The target is a histone, one of the proteins that package DNA in the cell; the sequence shown may be a single domain of it. Every structure and every binding outcome described here is the output of a structure prediction model, and nothing has been measured in a laboratory.

Target sequence: MAPTEPAESETVRKRIDEGIDESAMESVLEDVHGETPHEDAAGALSAVAAEEAAEIAEQASARARRRNREITPEDVAKAAEARRKQWRMGRHYGP

Starting binder, a minibinder of 77 residues: SKLKEYLESSYNKNIKILEENGMTDLAEAIKEEKKTVMEEVEKEEEGEGISLETLIMALALAAIANYIVSNALAAKS

This is the structural model for those sequences.
């Protein structure tokens, strides 16, 4: 059986992606890197950010469903906090 | 930094939309998130420089704030 709303999941990701200003991503990368980035780099950053945002939203939605309520800002905050802990626990770590 | 400028602009725009629509509780929650994100970014910029993980997380949170605002407006209509 297919997921109830696979088209809505894709729509959510697309809507999130549309909220990311790709030209601003180029400026951010240039500032961080110290050089003008390759044109494809801004799009890649945008895509990765949209994927992370979609994952946070999915986790927040799951928390809300377990509590039989609509998603709240607290659900998002908890999902993001859990995501940061995952980064610290060794999935991808800085020095 | 350009990252901080982008985050400031993005969050402030969303907060303004929420306040204009009378969604004060949600606006306050987004303000708290903005504060947390900006503190994390500043901490890393003072240290070894911003990590890729922090960059992606900050951008992701700003993007999901856009999404939350869009959903709140849609539910209101």
């Amino acid at each position: 059986m297919a997921p109830t709303e696979p088209a809505e999941s894709e729509t959510v990701r697309k809507r999130i992606d549309e909220g990311i200003d790709e030209s601003a991503m180029e400026s951010v990368l240039e500032d961080v890197h110290g050089e003008t980035p390759h044109e494809d780099a801004a799009g890649a950053l945008s895509a990765v950010a949209a994927e992370e945002a979609a994952e946070i939203a999915e986790q927040a939605s799951a928390r809300a469903r377990r509590r039989n309520r609509e998603i709240t800002p607290e659900d998002v905050a908890k999902a993001a906090e859990a995501r940061r802990k995952q980064w610290r626990m060794g999935r991808h770590y800085g020095p | 930094s350009k990252l901080k400028e982008y985050l400031e602009s993005s969050y402030n725009k969303n907060i303004k939309i929420l306040e204009e629509n009378g969604m004060t509780d949600l606006a306050e929650a987004i303000k708290e998130e903005k504060k947390t994100v900006m503190e994390e970014v500043e901490k890393e910029e003072e240290g070894e420089g911003i990590s890729l993980e922090t960059l992606i997380m900050a951008l992701a949170l700003a993007a999901i704030a856009n999404y939350i605002v869009s959903n709140a407006l849609a539910a209101k209509s």

The site is almost entirely helical. One stretch of the target runs from V12 to V32, with a short loop at I20 and D21. A second runs from L45 to S61 and is rich in small residues, with A49, A53 and A57 among larger neighbors such as V48, E52 and I56. A third runs from I71 to W87, starting near P73, passing V76, A77 and A80, and ending in the basic pair R83 and R84 beside W87.

The starting binder meets this surface with three helices. Helix 1 places K2, L3 and Y6 along the target's first stretch. Helix 2 sets L26 and A29 against P73. Helix 3 carries most of the interface, from E53 to I68, and touches all three stretches.

The first step makes two replacements, L61R+K76A. L61, in the middle of helix 3, rests against the target's A80, while K76, near the end of the same helix, has no lasting contact with the target. Predicted affinity increases, and the double replacement becomes the current lead. R61 still lies against A80. Elsewhere, the binder's Y6 side chain now hydrogen-bonds to the backbone of D21, and I30 reaches P73. Arginine's long carbon chain can plausibly keep the contact with A80 while its charge stays near water, but the two replacements arrive together, so neither can be credited alone.

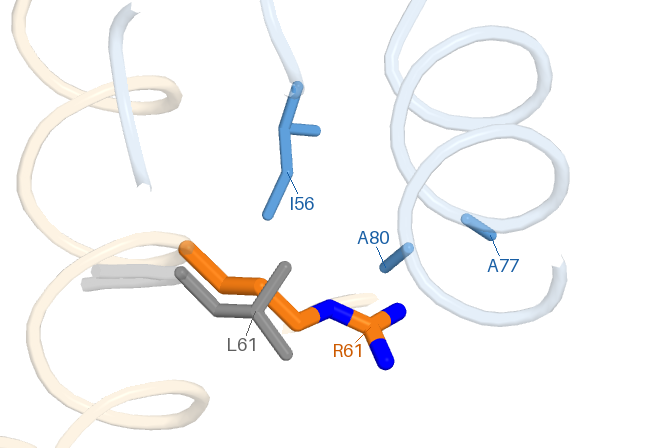
Close-up of L61R, with the old side chain in gray, the new one in orange and target residues I56, A77 and A80 in blue. Each close-up shows one of several predicted models, with close polar atoms joined by dashes; a bond that most other predictions lack is treated as absent in the text.

The next step is Y6G, on helix 1. In the current lead, Y6 lies against D21, A24 and M25 of the target, and its side chain hydrogen-bonds to the backbone of D21. With glycine there, predicted affinity decreases by a large margin, and the lead stays as it is. G6 has no lasting contact with the target, and K2 also loses its contact with V28. The likely reason is simple: glycine has no side chain to replace either the aromatic contact or the hydrogen bond.

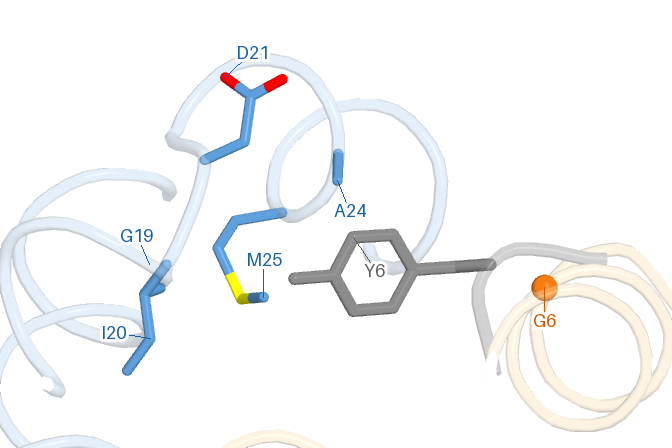
Close-up of Y6G beside target residues G19, I20, D21, A24 and M25.

E40T follows, on helix 2. E40 forms a salt bridge with the target's R84. Predicted affinity is essentially unchanged, so the lead is kept. T40 only grazes R84, but the binder's E44 now forms a salt bridge with that arginine. A nearby acid taking over the charge pairing may be why the loss costs so little.

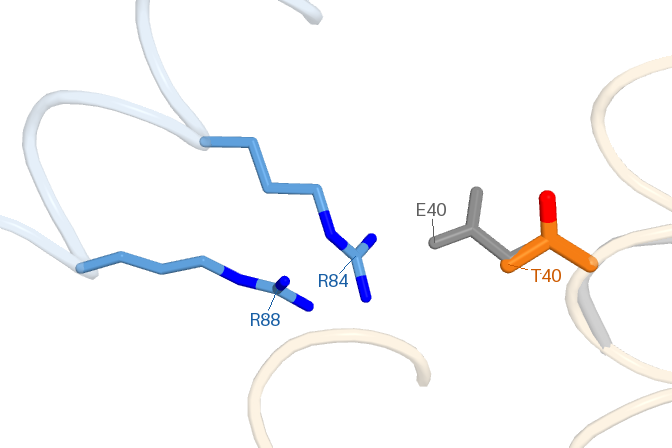
Close-up of E40T near target residues R84 and R88.

The same position is then tried with an aromatic residue, E40Y, again giving up the salt bridge to R84. Predicted affinity holds steady, and the lead does not change. Y40 lies against R84 and hydrogen-bonds to the target's E81, while M57 on helix 3 loses its contacts with I56 and A80. The new contacts probably offset the lost charge pair.

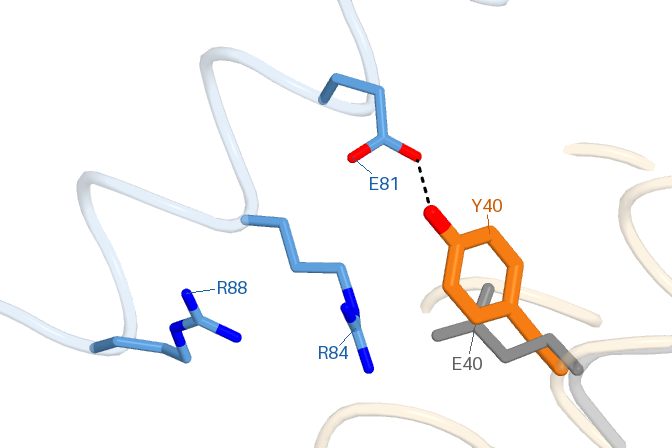
Close-up of E40Y with target residues E81, R84 and R88.

T54Q comes next, near the start of helix 3, where T54 hydrogen-bonds to R84. Predicted affinity shows no clear change, and the lead stands. Q54 makes a hydrogen bond to the same arginine. Both side chains are polar and uncharged, which fits the similar result.

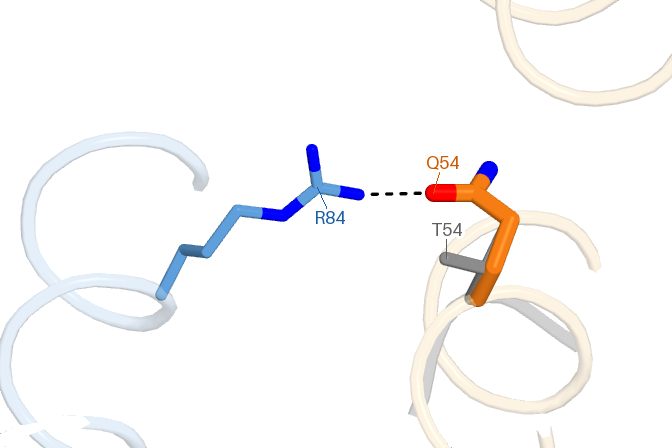
Close-up of T54Q with target residue R84.

A63G trims a small side chain in helix 3. A63 sits against I20 in the target's loop. Predicted affinity stays about level, and the lead is retained. G63 has only a slight contact with I16, and Y6 loses its hydrogen bond to the backbone of D21. Alanine offers a single methyl group here, so there is probably little to lose.

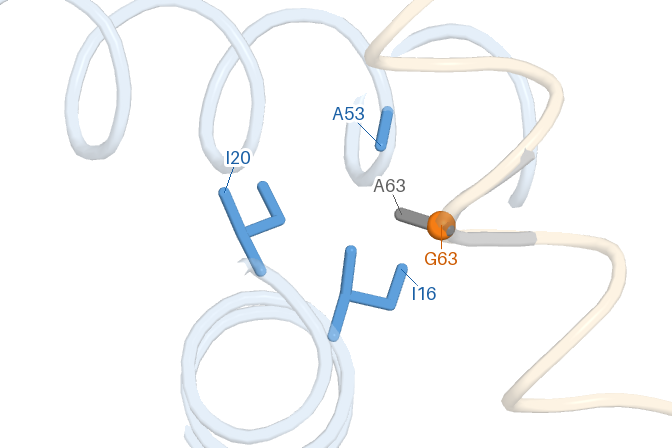
Close-up of A63G near target residues I16, I20 and A53.

I64V is a subtler trim, one turn along from R61 on helix 3. I64 nestles against the target's A53, I56 and V76. Predicted affinity increases, and I64V joins the current lead. V64 keeps all three contacts and adds A57. A slightly smaller side chain that is still greasy may settle better among these neighbors.

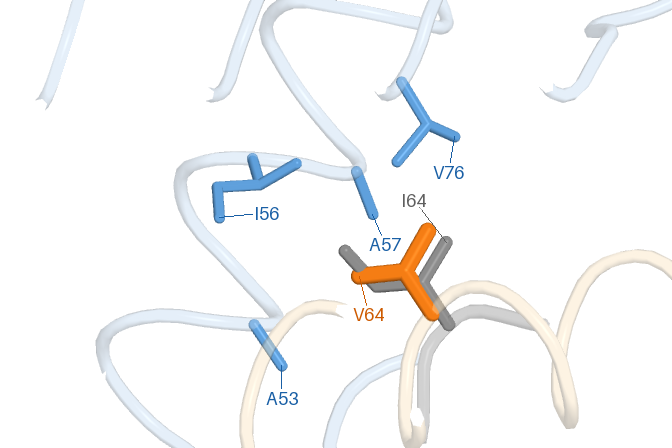
Close-up of I64V among target residues A53, I56, A57 and V76.

A60I goes the other way, enlarging a side chain on helix 3. A60 lies against E52 and A53 of the target. Predicted affinity decreases sharply, and the lead is unchanged. I60 touches more of the target, adding A49 and W87, yet Y6 loses its hydrogen bond to D21, I50 its contact with V32 and L55 its contact with L45. The extra bulk probably fits poorly and disturbs contacts elsewhere.

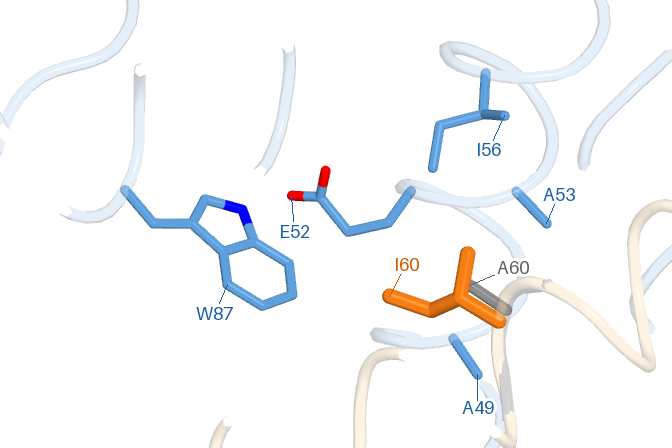
Close-up of A60I beside target residues A49, E52, A53, I56 and W87.

M57F swaps a flexible hydrophobic side chain on helix 3 for an aromatic one. In the current lead, M57 rests against I56 and A80. Predicted affinity does not clearly move, and the lead remains. F57 gives up A80 but keeps I56 and adds E52, R83, R84 and W87. The contacts alone do not explain why this wider reach brings no gain.

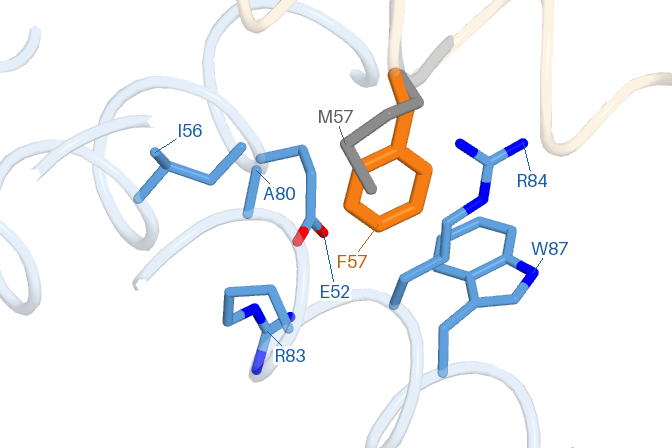
Close-up of M57F with target residues E52, I56, A80, R83, R84 and W87.

E33Y places an aromatic residue on helix 2, where E33 makes only slight contact with P73, V76 and A77. Predicted affinity decreases, and the lead is kept. Y33 sits firmly against V76 and A77, but the salt bridge between the binder's E53 and R84 disappears, as do the contacts of M57 with A80 and V64 with A57. The large ring may gain its own contacts at the expense of its neighbors'.

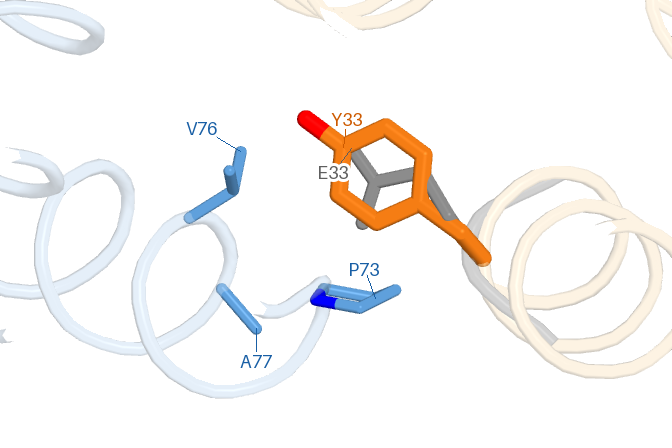
Close-up of E33Y near target residues P73, V76 and A77.

E40D returns to the partner of R84, shortening the acid but keeping its charge. Predicted affinity is much the same, and the lead holds. D40 still forms the salt bridge, although E53 loses its own with R84. Keeping the negative charge is a plausible reason for the small effect.

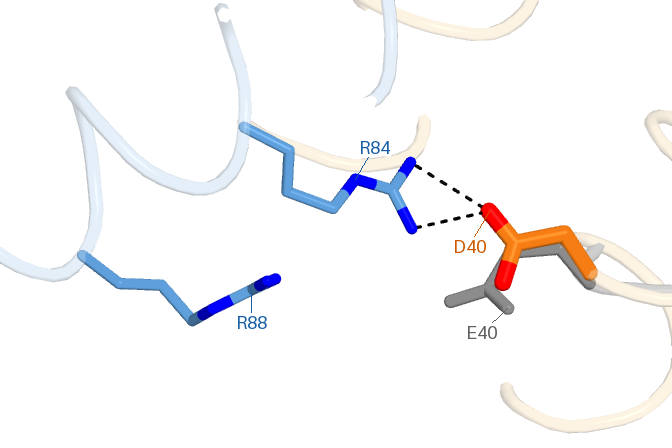
Close-up of E40D with target residues R84 and R88.

A60V tests a smaller enlargement than isoleucine at the site where A60 meets E52 and A53. Predicted affinity again falls a long way, and the lead stays put. V60 adds A49 to the existing contacts, while Y6 loses its hydrogen bond to D21, L55 its contact with L45 and I56 its contact with V48. As with isoleucine, a side chain larger than alanine seems to be more than this spot can hold.

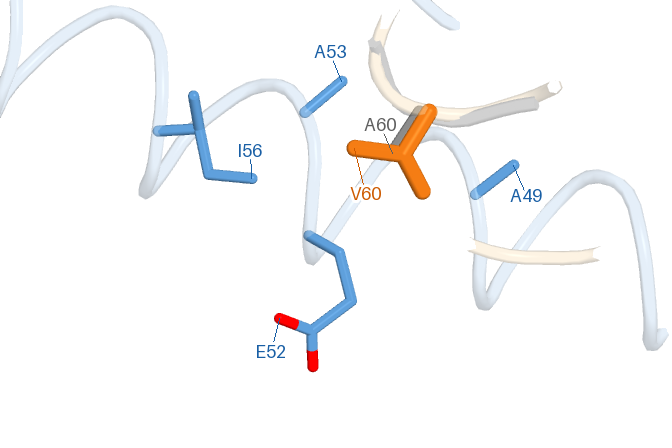
Close-up of A60V beside target residues A49, E52, A53 and I56.

A63Y puts a large aromatic residue where A63 sits against I20. Predicted affinity decreases, and the lead is not replaced. Y63 touches I16, I20, A49, A50 and A53, but the hydrogen bond from Y6 to D21 is lost. Because A63G loses that same bond at no clear cost, its absence is not a sufficient explanation; the size of the tyrosine is the likelier problem.

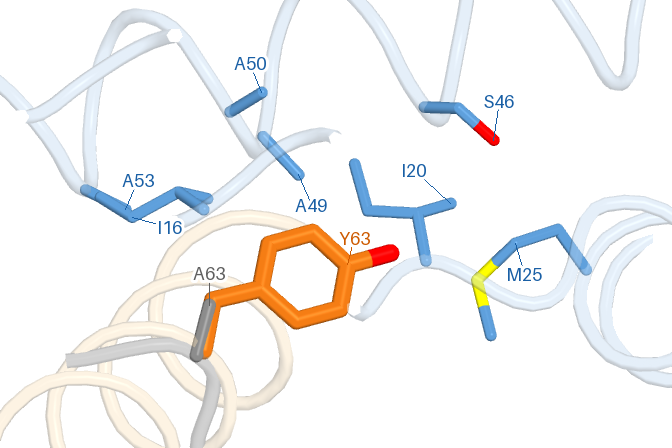
Close-up of A63Y among target residues I16, I20, M25, S46, A49, A50 and A53.

A29V+E40I changes helix 2 in two places. A29 rests against P73, and E40 holds its salt bridge to R84. Predicted affinity decreases, and the lead carries on. V29 still meets P73, while I40 only brushes R84; Y6 loses its hydrogen bond to D21 and L59 its contact with A49. Neither replacement is tested alone, so the decrease cannot be assigned to one of them.

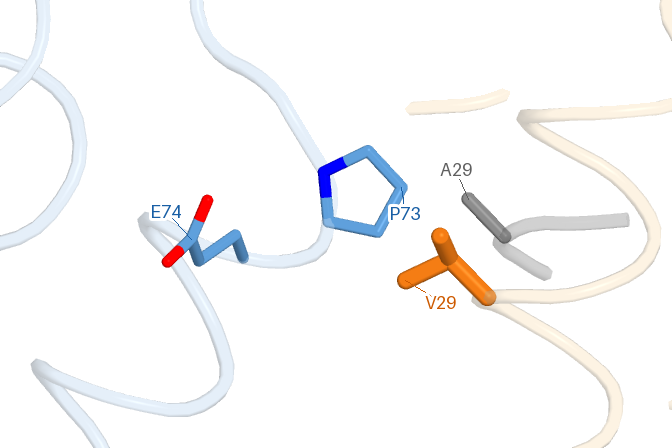
Close-up of A29V near target residues P73 and E74.

I56F alters helix 3 where I56 meets V48 and E52. Predicted affinity drops heavily, and the lead is untouched. F56 keeps V48, gains L45 and W87, and loses E52. Meanwhile, L55 no longer meets L45, L59 no longer meets A49, and Y6 loses its bond to D21. The broader aromatic ring probably pushes neighboring contacts out of place.

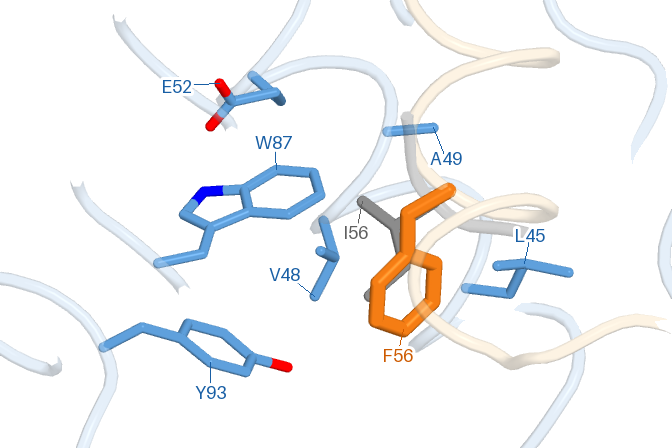
Close-up of I56F with target residues L45, V48, A49, E52, W87 and Y93.

N66Y introduces an aromatic residue farther along helix 3, where N66 makes only slight contact with G19. Predicted affinity increases, and N66Y is added to the current lead. Y66 lies against R15, E18 and G19 and hydrogen-bonds to E18. I68 gains P73, while Y67 loses I16 and S70 loses its hydrogen bond to R15. Tyrosine probably suits this spot because it offers both a broad surface and a polar group.

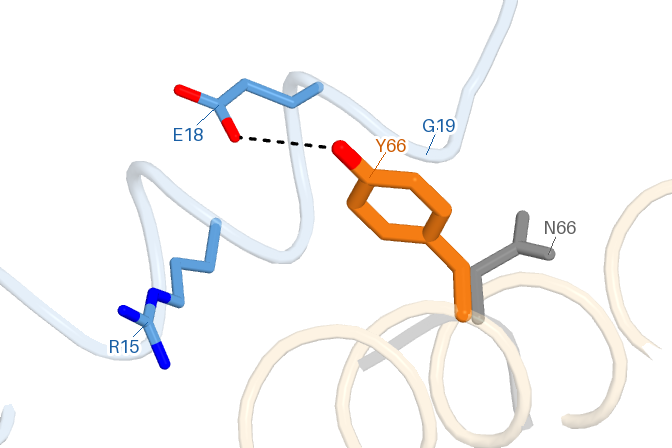
Close-up of N66Y with target residues R15, E18 and G19.

E40T+R61S removes two charged side chains. E40 pairs with R84, and R61 lies against A80. Predicted affinity decreases by a wide margin, and the lead is not updated. T40 has no lasting contact and S61 only a slight one with R84. E33 picks up a salt bridge with R84 as E53 loses its own, and I30 no longer meets P73. E40T makes no clear difference by itself in an earlier lead, so suspicion falls on R61S, perhaps because serine is too short to keep the contact with A80. The pair may still act jointly.

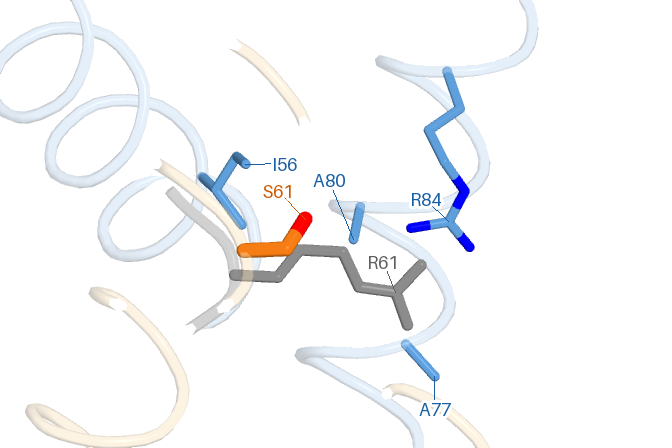
Close-up of R61S near target residues I56, A77, A80 and R84.

The best design overall is therefore the starting binder with L61R, K76A, I64V and N66Y. Its predicted affinity is far higher than that of the start, and its modelled interface is confident.

Final binder: SKLKEYLESSYNKNIKILEENGMTDLAEAIKEEKKTVMEEVEKEEEGEGISLETLIMALARAAVAYYIVSNALAAAS

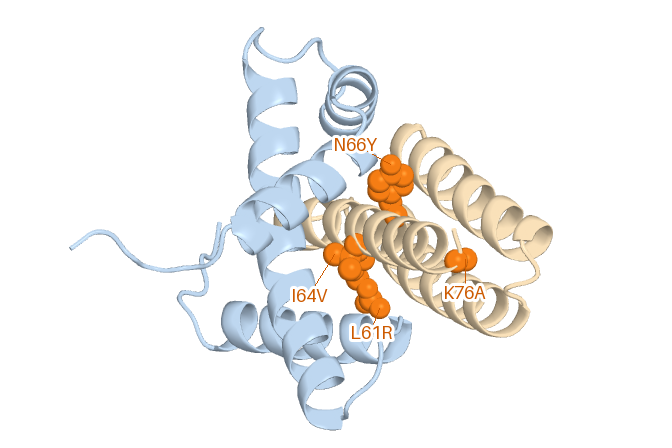
The whole final complex, with the target in pale blue, the binder in pale orange and the side chains that differ from the start as orange spheres.

What this target wants, as far as the predictions go, is a closely fitted helix 3 supported by helix 1. At binder position 60, they favor alanine against E52 and A53; both larger replacements are predicted to be very costly. Position 63 tolerates alanine or glycine but not tyrosine. Position 56 favors isoleucine over phenylalanine, and position 64 favors valine over isoleucine among A53, I56, A57 and V76. Position 57 accepts either methionine or phenylalanine.

Aromatic residues help in particular places. Y6 is worth keeping for M25, A24 and the backbone of D21, although only glycine has been tried against it. Y66 is favored beside R15, E18 and G19. At position 33, however, tyrosine is predicted to do worse than glutamate.

Around R84, the predictions are more forgiving. Position 40 accepts glutamate, aspartate, threonine or tyrosine, with isoleucine seen only in a losing pair, and position 54 accepts threonine or glutamine. Arginine at position 61 looks valuable against A80, but both tests of that position include a second replacement, so this lesson is provisional.

The main thing to avoid is judging a replacement by the contacts it adds. At positions 33, 56, 60 and 63, larger side chains reach new target residues, yet predicted affinity falls. The predictions favor filling space only where the surface has room, as at position 66, and keeping side chains small where helix 3 sits close to the target's alanines.